An antibody Fv against the flagellar protein FliT

The surface that the binder covers on FliT from Desulfovibrionaceae is mostly helical. It takes in the N-terminal stretch and part of a later helical segment, and mixes charged side chains with a few hydrophobic ones.

Target sequence: MSQCMNLLAQALDAGERELECIASGEVDGIEEAAQERGRLIEEAWSLRETEQVSVDELLEKLQKLKSMQGKLSREARSLHSNLSEDISRMKKQGRRLAGYHKATKVTPLYSRFVSKQG

Starting Fv: VH: EVQLQESGPGLVKPSETLSLTCTVSGFSVDYFAVSWVRQPPGKGLEWLGVMFSDGSTNYNSVFKSRLTISKDNSKNQVSLKLSSVTAADTAVYYCARTFESSGRFGYWGQGTLVTVSS VL: DIVLTQSPDSLAVSLGERATINCRASESLTSDNINSLHWFQQKPGQPPKLLIYRASTRESGIPDRFSGSGSRTDFTLTISSLQAEDVAVYYCHQVFSNSQTFGGGTKVEIK

Predicted starting complex, target first:
């Protein structure tokens, strides 16, 4: 019955692989990891309705996922900035890919692997 | 390409402080954790500690009173200091990139031997 | 600290036969069906190499003959058909607690 939490942990794994691919410029890996992350989150959310899930543990996982999204957005903006010379002035001013929107601002979660309650 | 390189003095006198630096490339210490592990000659692996992407640390409880791990994000470096060394601290010292989601060590440096001798 | 006890300390296995390595933890390593235990292989003169993470997930590039199982306090690494290149020392590693530990290692040799 804790399949929901397992899927969210796997989504975090996919997010870290996505971040690795962005940093190394491995484009195919970015898409694959992003798709996997999204699918895992959707599946976990679906299972949440049928499972008795600890609210505190769920919130912890969701906050980690939000922090991960912030890291991914920051790296994607950095990559976009590095490529901007050819794109020049097209729509950089009009629509930011990701940014320091209040909705996308995420502080890094405390970096705990899995810890014992205590 | 992910690489980690340990550097520092190969010889340290008893009672002094062992200082090592892990210089990394292919990823950012802003987004990934880096762990320190050592191996005394002919013996097993000993975990020393981890520097998380957010700057927090966890240390092996046996070494905690003598151990400091720090990082410099601008240089992409993680440093280890172990004070009051004895011959028992003679070991090969490794740094390893650590996935924060699982705590697994996917990439390791080659290691550097530190000998504690008068 | 969580103590990881590996057994046996060493074993000799004929080529093509099964090798089984056990790791017992002094406390449970399982929370929410997540097993915070990893397996590493180390050959002489080399850094360790990750084989299995979270008890049963093979790292990318690791051959199918390596598998992991177990939960809570009892974990097993199995090499289903030992190859010559599998001669190494194998370590379990827990990341459940903030003070991580390794097992003492198991040396695998060809009989």

The structures and binding outcomes described here all come from computer prediction, not from measurement. Binder residues carry H: for the heavy chain or L: for the light, target residues have no prefix, and numbering is sequential along each chain. Each mutant is made from, and compared with, the best design so far.

The first mutant combines H:E100→Y in CDR-H3 with L:S36→F in CDR-L1. The starting design has no reliable pose, so neither original residue has a known partner. The mutant ranks lower and is set aside. It also lacks a reliable pose, leaving no contacts to explain the result.

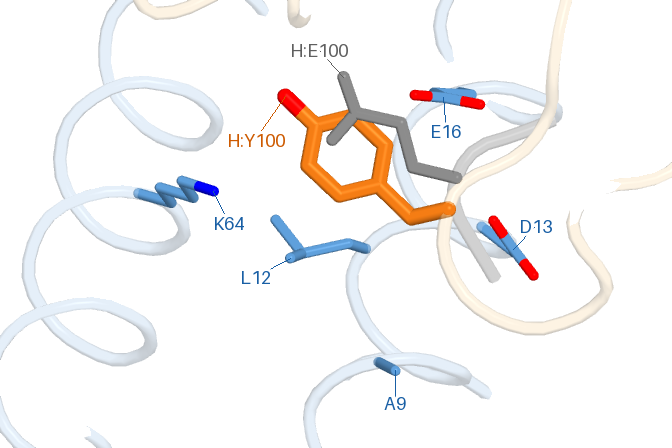
H:E100→Y near target L12, D13 and E16, with the old side chain in gray, the new one in orange and target residues in blue. In every panel, a dashed line is a polar contact in that particular model; the text follows the consensus of the predictions, so the two can differ.

Again from the unplaced starting design, H:Y31→I in CDR-H1 is paired with L:D32→N in CDR-L1. Predicted binding is much stronger, and both substitutions are kept. A defined pose emerges, in which H:I31 lies against L19, K71 and E75 and hydrogen-bonds to K71 through its backbone. L:N32 rests on M5, hydrogen-bonds to the backbone of S2, and uses its own backbone to bond with N6. A compact hydrophobic group and a neutral amide plausibly suit these two patches, though their contributions cannot be separated.

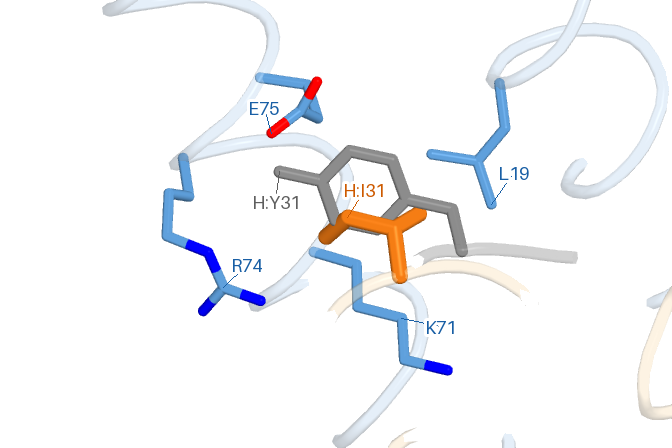
H:Y31→I with target L19, K71, R74 and E75.

H:S53→N alters a CDR-H2 serine that hydrogen-bonds to K71. Predicted affinity falls sharply, and the serine stays. The model can no longer place the binder with confidence. Asparagine can also accept a hydrogen bond, so its greater size or different geometry may be the difficulty.

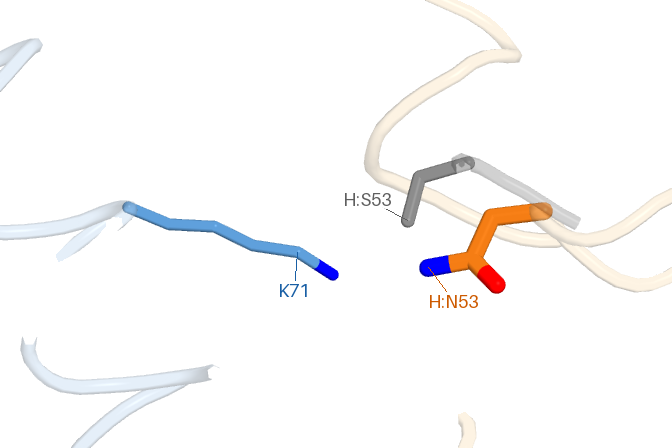
H:S53→N beside target K71.

H:F99→K and H:S101→R change CDR-H3 together. The phenylalanine lies against E16, while the serine touches L12 and makes a backbone hydrogen bond to E16. The pair is computed to be strongly unfavorable and is dropped. No dependable pose remains. Positive charges might seem suited to E16, but these long side chains probably disturb a close fit.

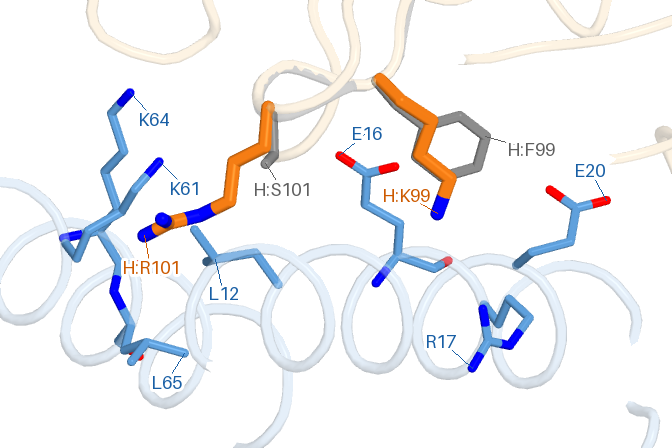
H:F99→K and H:S101→R near target L12, E16, R17 and E20.

H:D30→T replaces a residue that only grazes K71 and R74, and the accompanying L:R54→N replaces a CDR-L2 arginine salt-bridged to D13. This mutant ranks higher and becomes the best design so far. H:T30 just brushes K71, and L:N54 has no persistent partner. Elsewhere, H:F32 and H:R97 gain packing against E20, and H:F99 against R17, while H:S102 loses its hydrogen bonds to E16 and H:R104 its salt bridge to E16. The benefit may come from this resettling of the heavy-chain loops, but it cannot be assigned to either substitution.

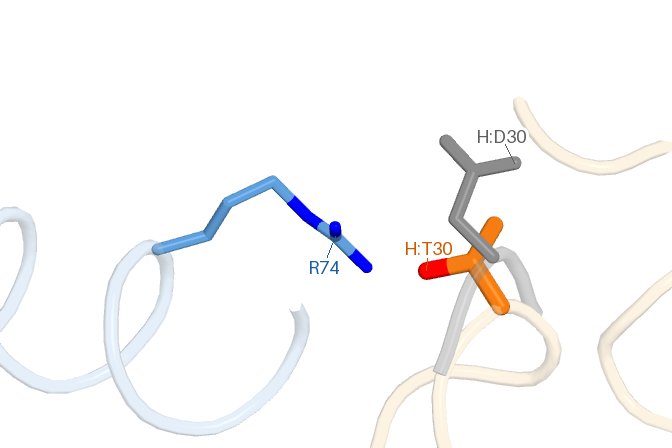
H:D30→T near target R74.

L:N32→K exchanges the asparagine that contacts S2, M5 and N6. Predicted binding is far weaker, so the asparagine is retained. The pose becomes uncertain. Lysine is longer, charged and unable to accept a hydrogen bond with its side chain, and it probably cannot reproduce the amide's fit at the target's N-terminus.

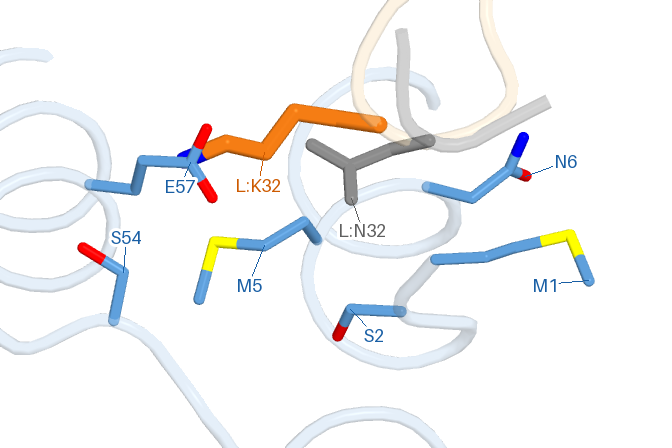
L:N32→K near target M1, S2, M5 and N6.

H:F32→Y adds a hydroxyl to a ring that sits against L19 and E20, while L:N32→D restores the original aspartate at the site facing S2, M5 and N6. The combination ranks much lower and is discarded. It has no trustworthy pose. The hydroxyl may crowd the ring's site, or the aspartate may miss the amide's ability to donate a hydrogen bond; either could account for the loss.

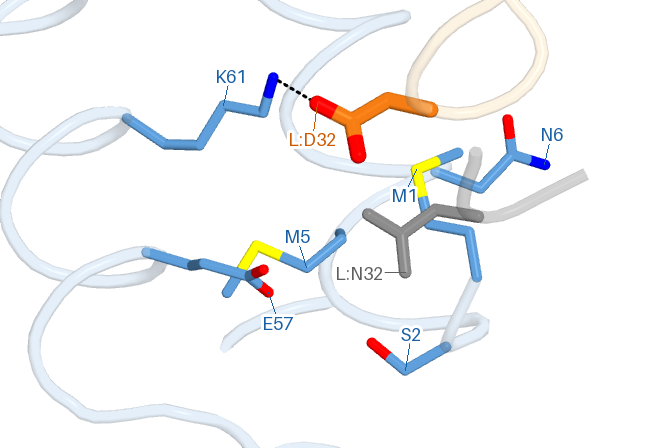
L:N32→D with target S2, M5, N6 and E57.

The next mutant carries H:F99→E and H:S101→T. By this stage H:F99 spans E16, R17 and E20, and H:S101 lies against L12 and D13 with hydrogen bonds to D13 and E16. Predicted affinity falls steeply, and neither change is adopted. The binder cannot be placed reliably. A carboxylate between two glutamates is likely to be repelled, and threonine's extra methyl may crowd the serine's site.

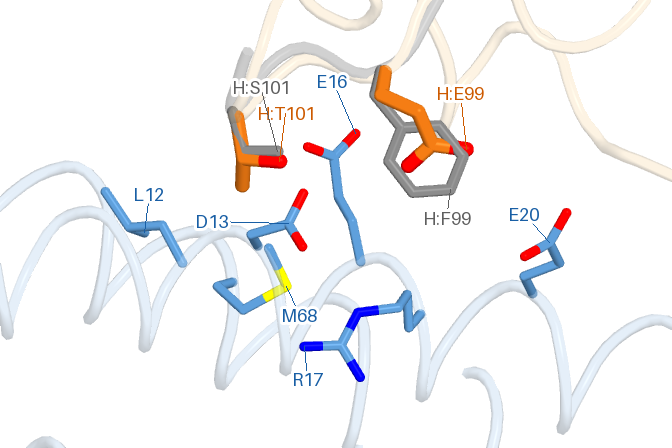
H:F99→E and H:S101→T near target L12, D13, E16, R17 and E20.

H:E100→R reverses the charge of a residue that forms a salt bridge with K71 and a backbone hydrogen bond with E16. The substitution is computed to be highly unfavorable and is rejected. The pose is no longer well defined, presumably because the salt bridge is gone and a positive group would now face the lysine.

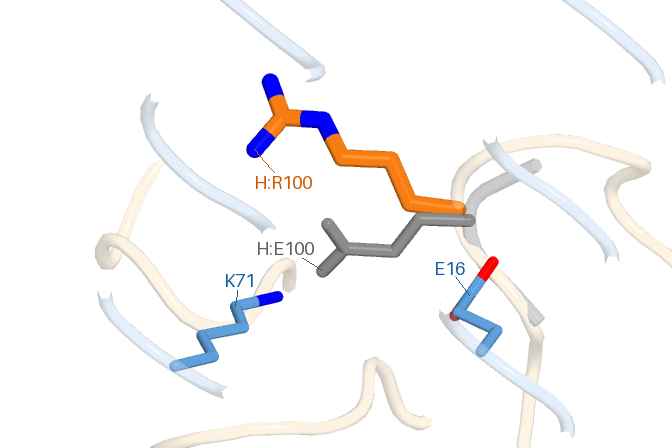
H:E100→R near target E16 and K71.

H:S102→L comes with H:R104→K. The serine makes only glancing contact with D13; the arginine forms a salt bridge with D13 and lies close to the like-charged R17. Predicted binding weakens greatly, and both residues stay as they were. No convincing pose is found. Leucine may be too bulky and nonpolar beside D13, or lysine may lack the reach and hydrogen-bonding geometry of arginine.

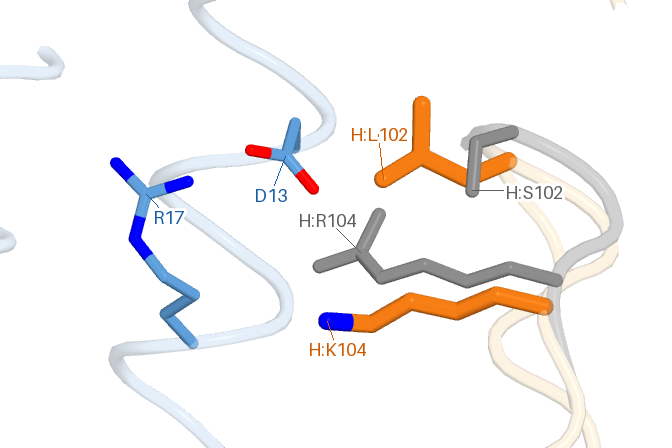
H:S102→L and H:R104→K with target D13 and R17.

H:F32→I, made alone, removes the aromatic ring that rests on L19 and E20. The mutant ranks far lower, and phenylalanine remains. The binder's placement is again uncertain. Isoleucine is also hydrophobic, which suggests that the size and flat shape of the ring matter here.

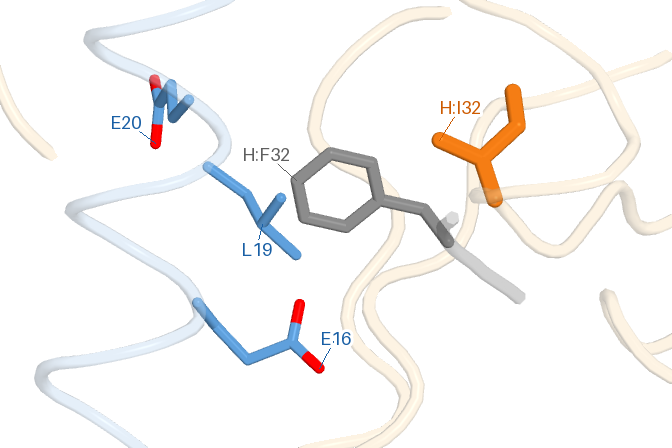
H:F32→I beside target E16, L19 and E20.

L:S31→K changes a CDR-L1 serine with no lasting target contact. Predicted affinity rises, and the lysine is carried forward. It forms a salt bridge with E57. The likely explanation is that the longer side chain reaches a complementary charge without giving up an existing interaction.

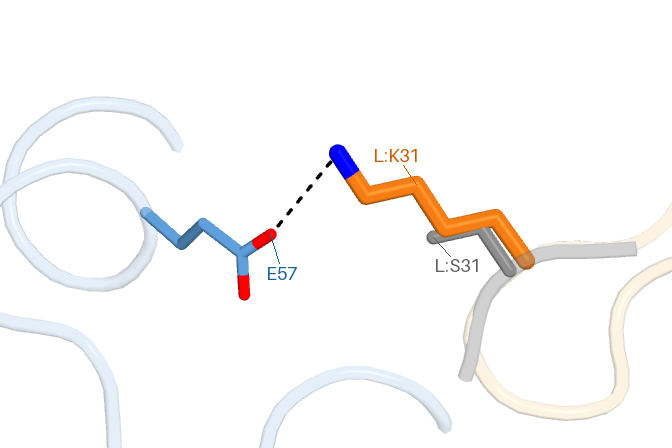
L:S31→K with target E57.

H:F99→H and H:S101→Q replace the ring lying across E16, R17 and E20 and the serine bonded to D13 and E16. This pair is computed to be very unfavorable and is not kept. A pose survives, but H:H99 only skims E16 and E20. H:Q101 touches L12 and E16 and retains the backbone bond, yet loses the side-chain hydrogen bonds. H:R104 is no longer close to R17, but any relief from repulsion seems to be outweighed by the lost packing and bonding.

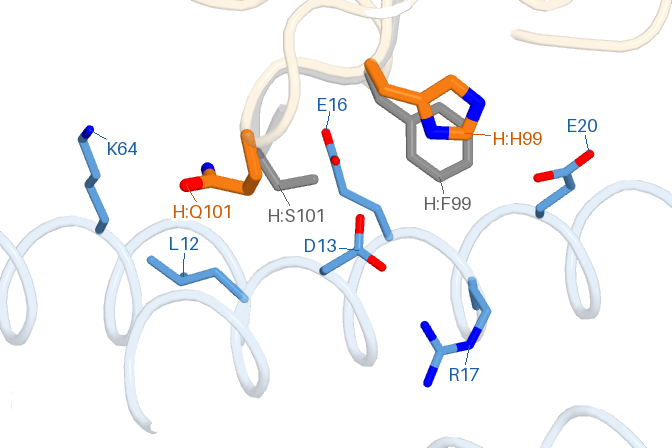
H:F99→H and H:S101→Q with target L12, D13, E16, R17 and E20.

H:E100→Q neutralizes the glutamate that pairs with K71 and bonds to E16 through its backbone. Predicted binding is much weaker, and the glutamate is retained. The mutant has no reliable pose. Because glutamine has nearly the same shape, this result and the arginine mutant together point to the negative charge as the important feature.

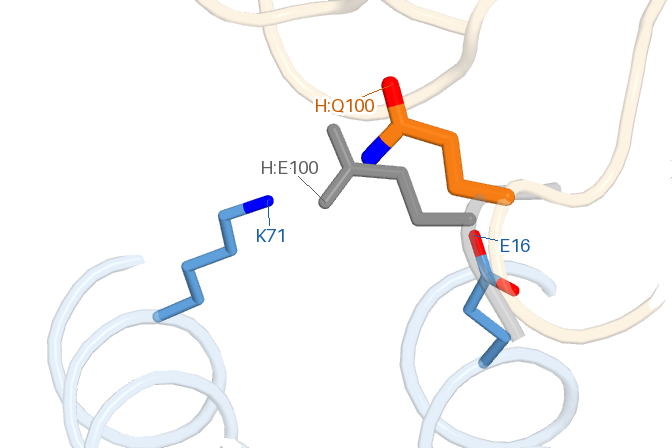
H:E100→Q near target E16 and K71.

The best design overall carries H:D30→T, H:Y31→I, L:S31→K, L:D32→N and L:R54→N. It ranks far higher than the start, and its interface is predicted with confidence.

Final Fv: VH: EVQLQESGPGLVKPSETLSLTCTVSGFSVTIFAVSWVRQPPGKGLEWLGVMFSDGSTNYNSVFKSRLTISKDNSKNQVSLKLSSVTAADTAVYYCARTFESSGRFGYWGQGTLVTVSS VL: DIVLTQSPDSLAVSLGERATINCRASESLTKNNINSLHWFQQKPGQPPKLLIYNASTRESGIPDRFSGSGSRTDFTLTISSLQAEDVAVYYCHQVFSNSQTFGGGTKVEIK

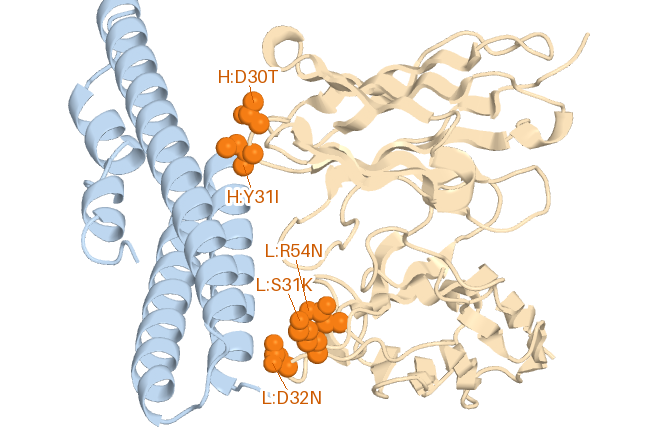
The whole final complex, with the target in pale blue, the binder in pale orange and the side chains that differ from the start as orange spheres.

Against this target, the predictions favor a close-fitting CDR-H3 along the helix from L12 to E20. Phenylalanine at H:99 and a small hydroxyl at H:101 provide packing and hydrogen bonds, although these positions were only varied together, and arginines at H:97 and H:104 pair with E20 and D13. L19 is covered by isoleucine at H:31 and a phenylalanine ring at H:32. K71 is best met by a negative charge at H:100 and a small serine at H:53. In the light chain, the predictions favor a neutral amide at L:32 for the target's N-terminus and lysine at L:31 for E57. They argue against removing the charge at H:100, putting a charge at L:32, replacing the phenylalanines, or enlarging the serines at H:53, H:101 and H:102.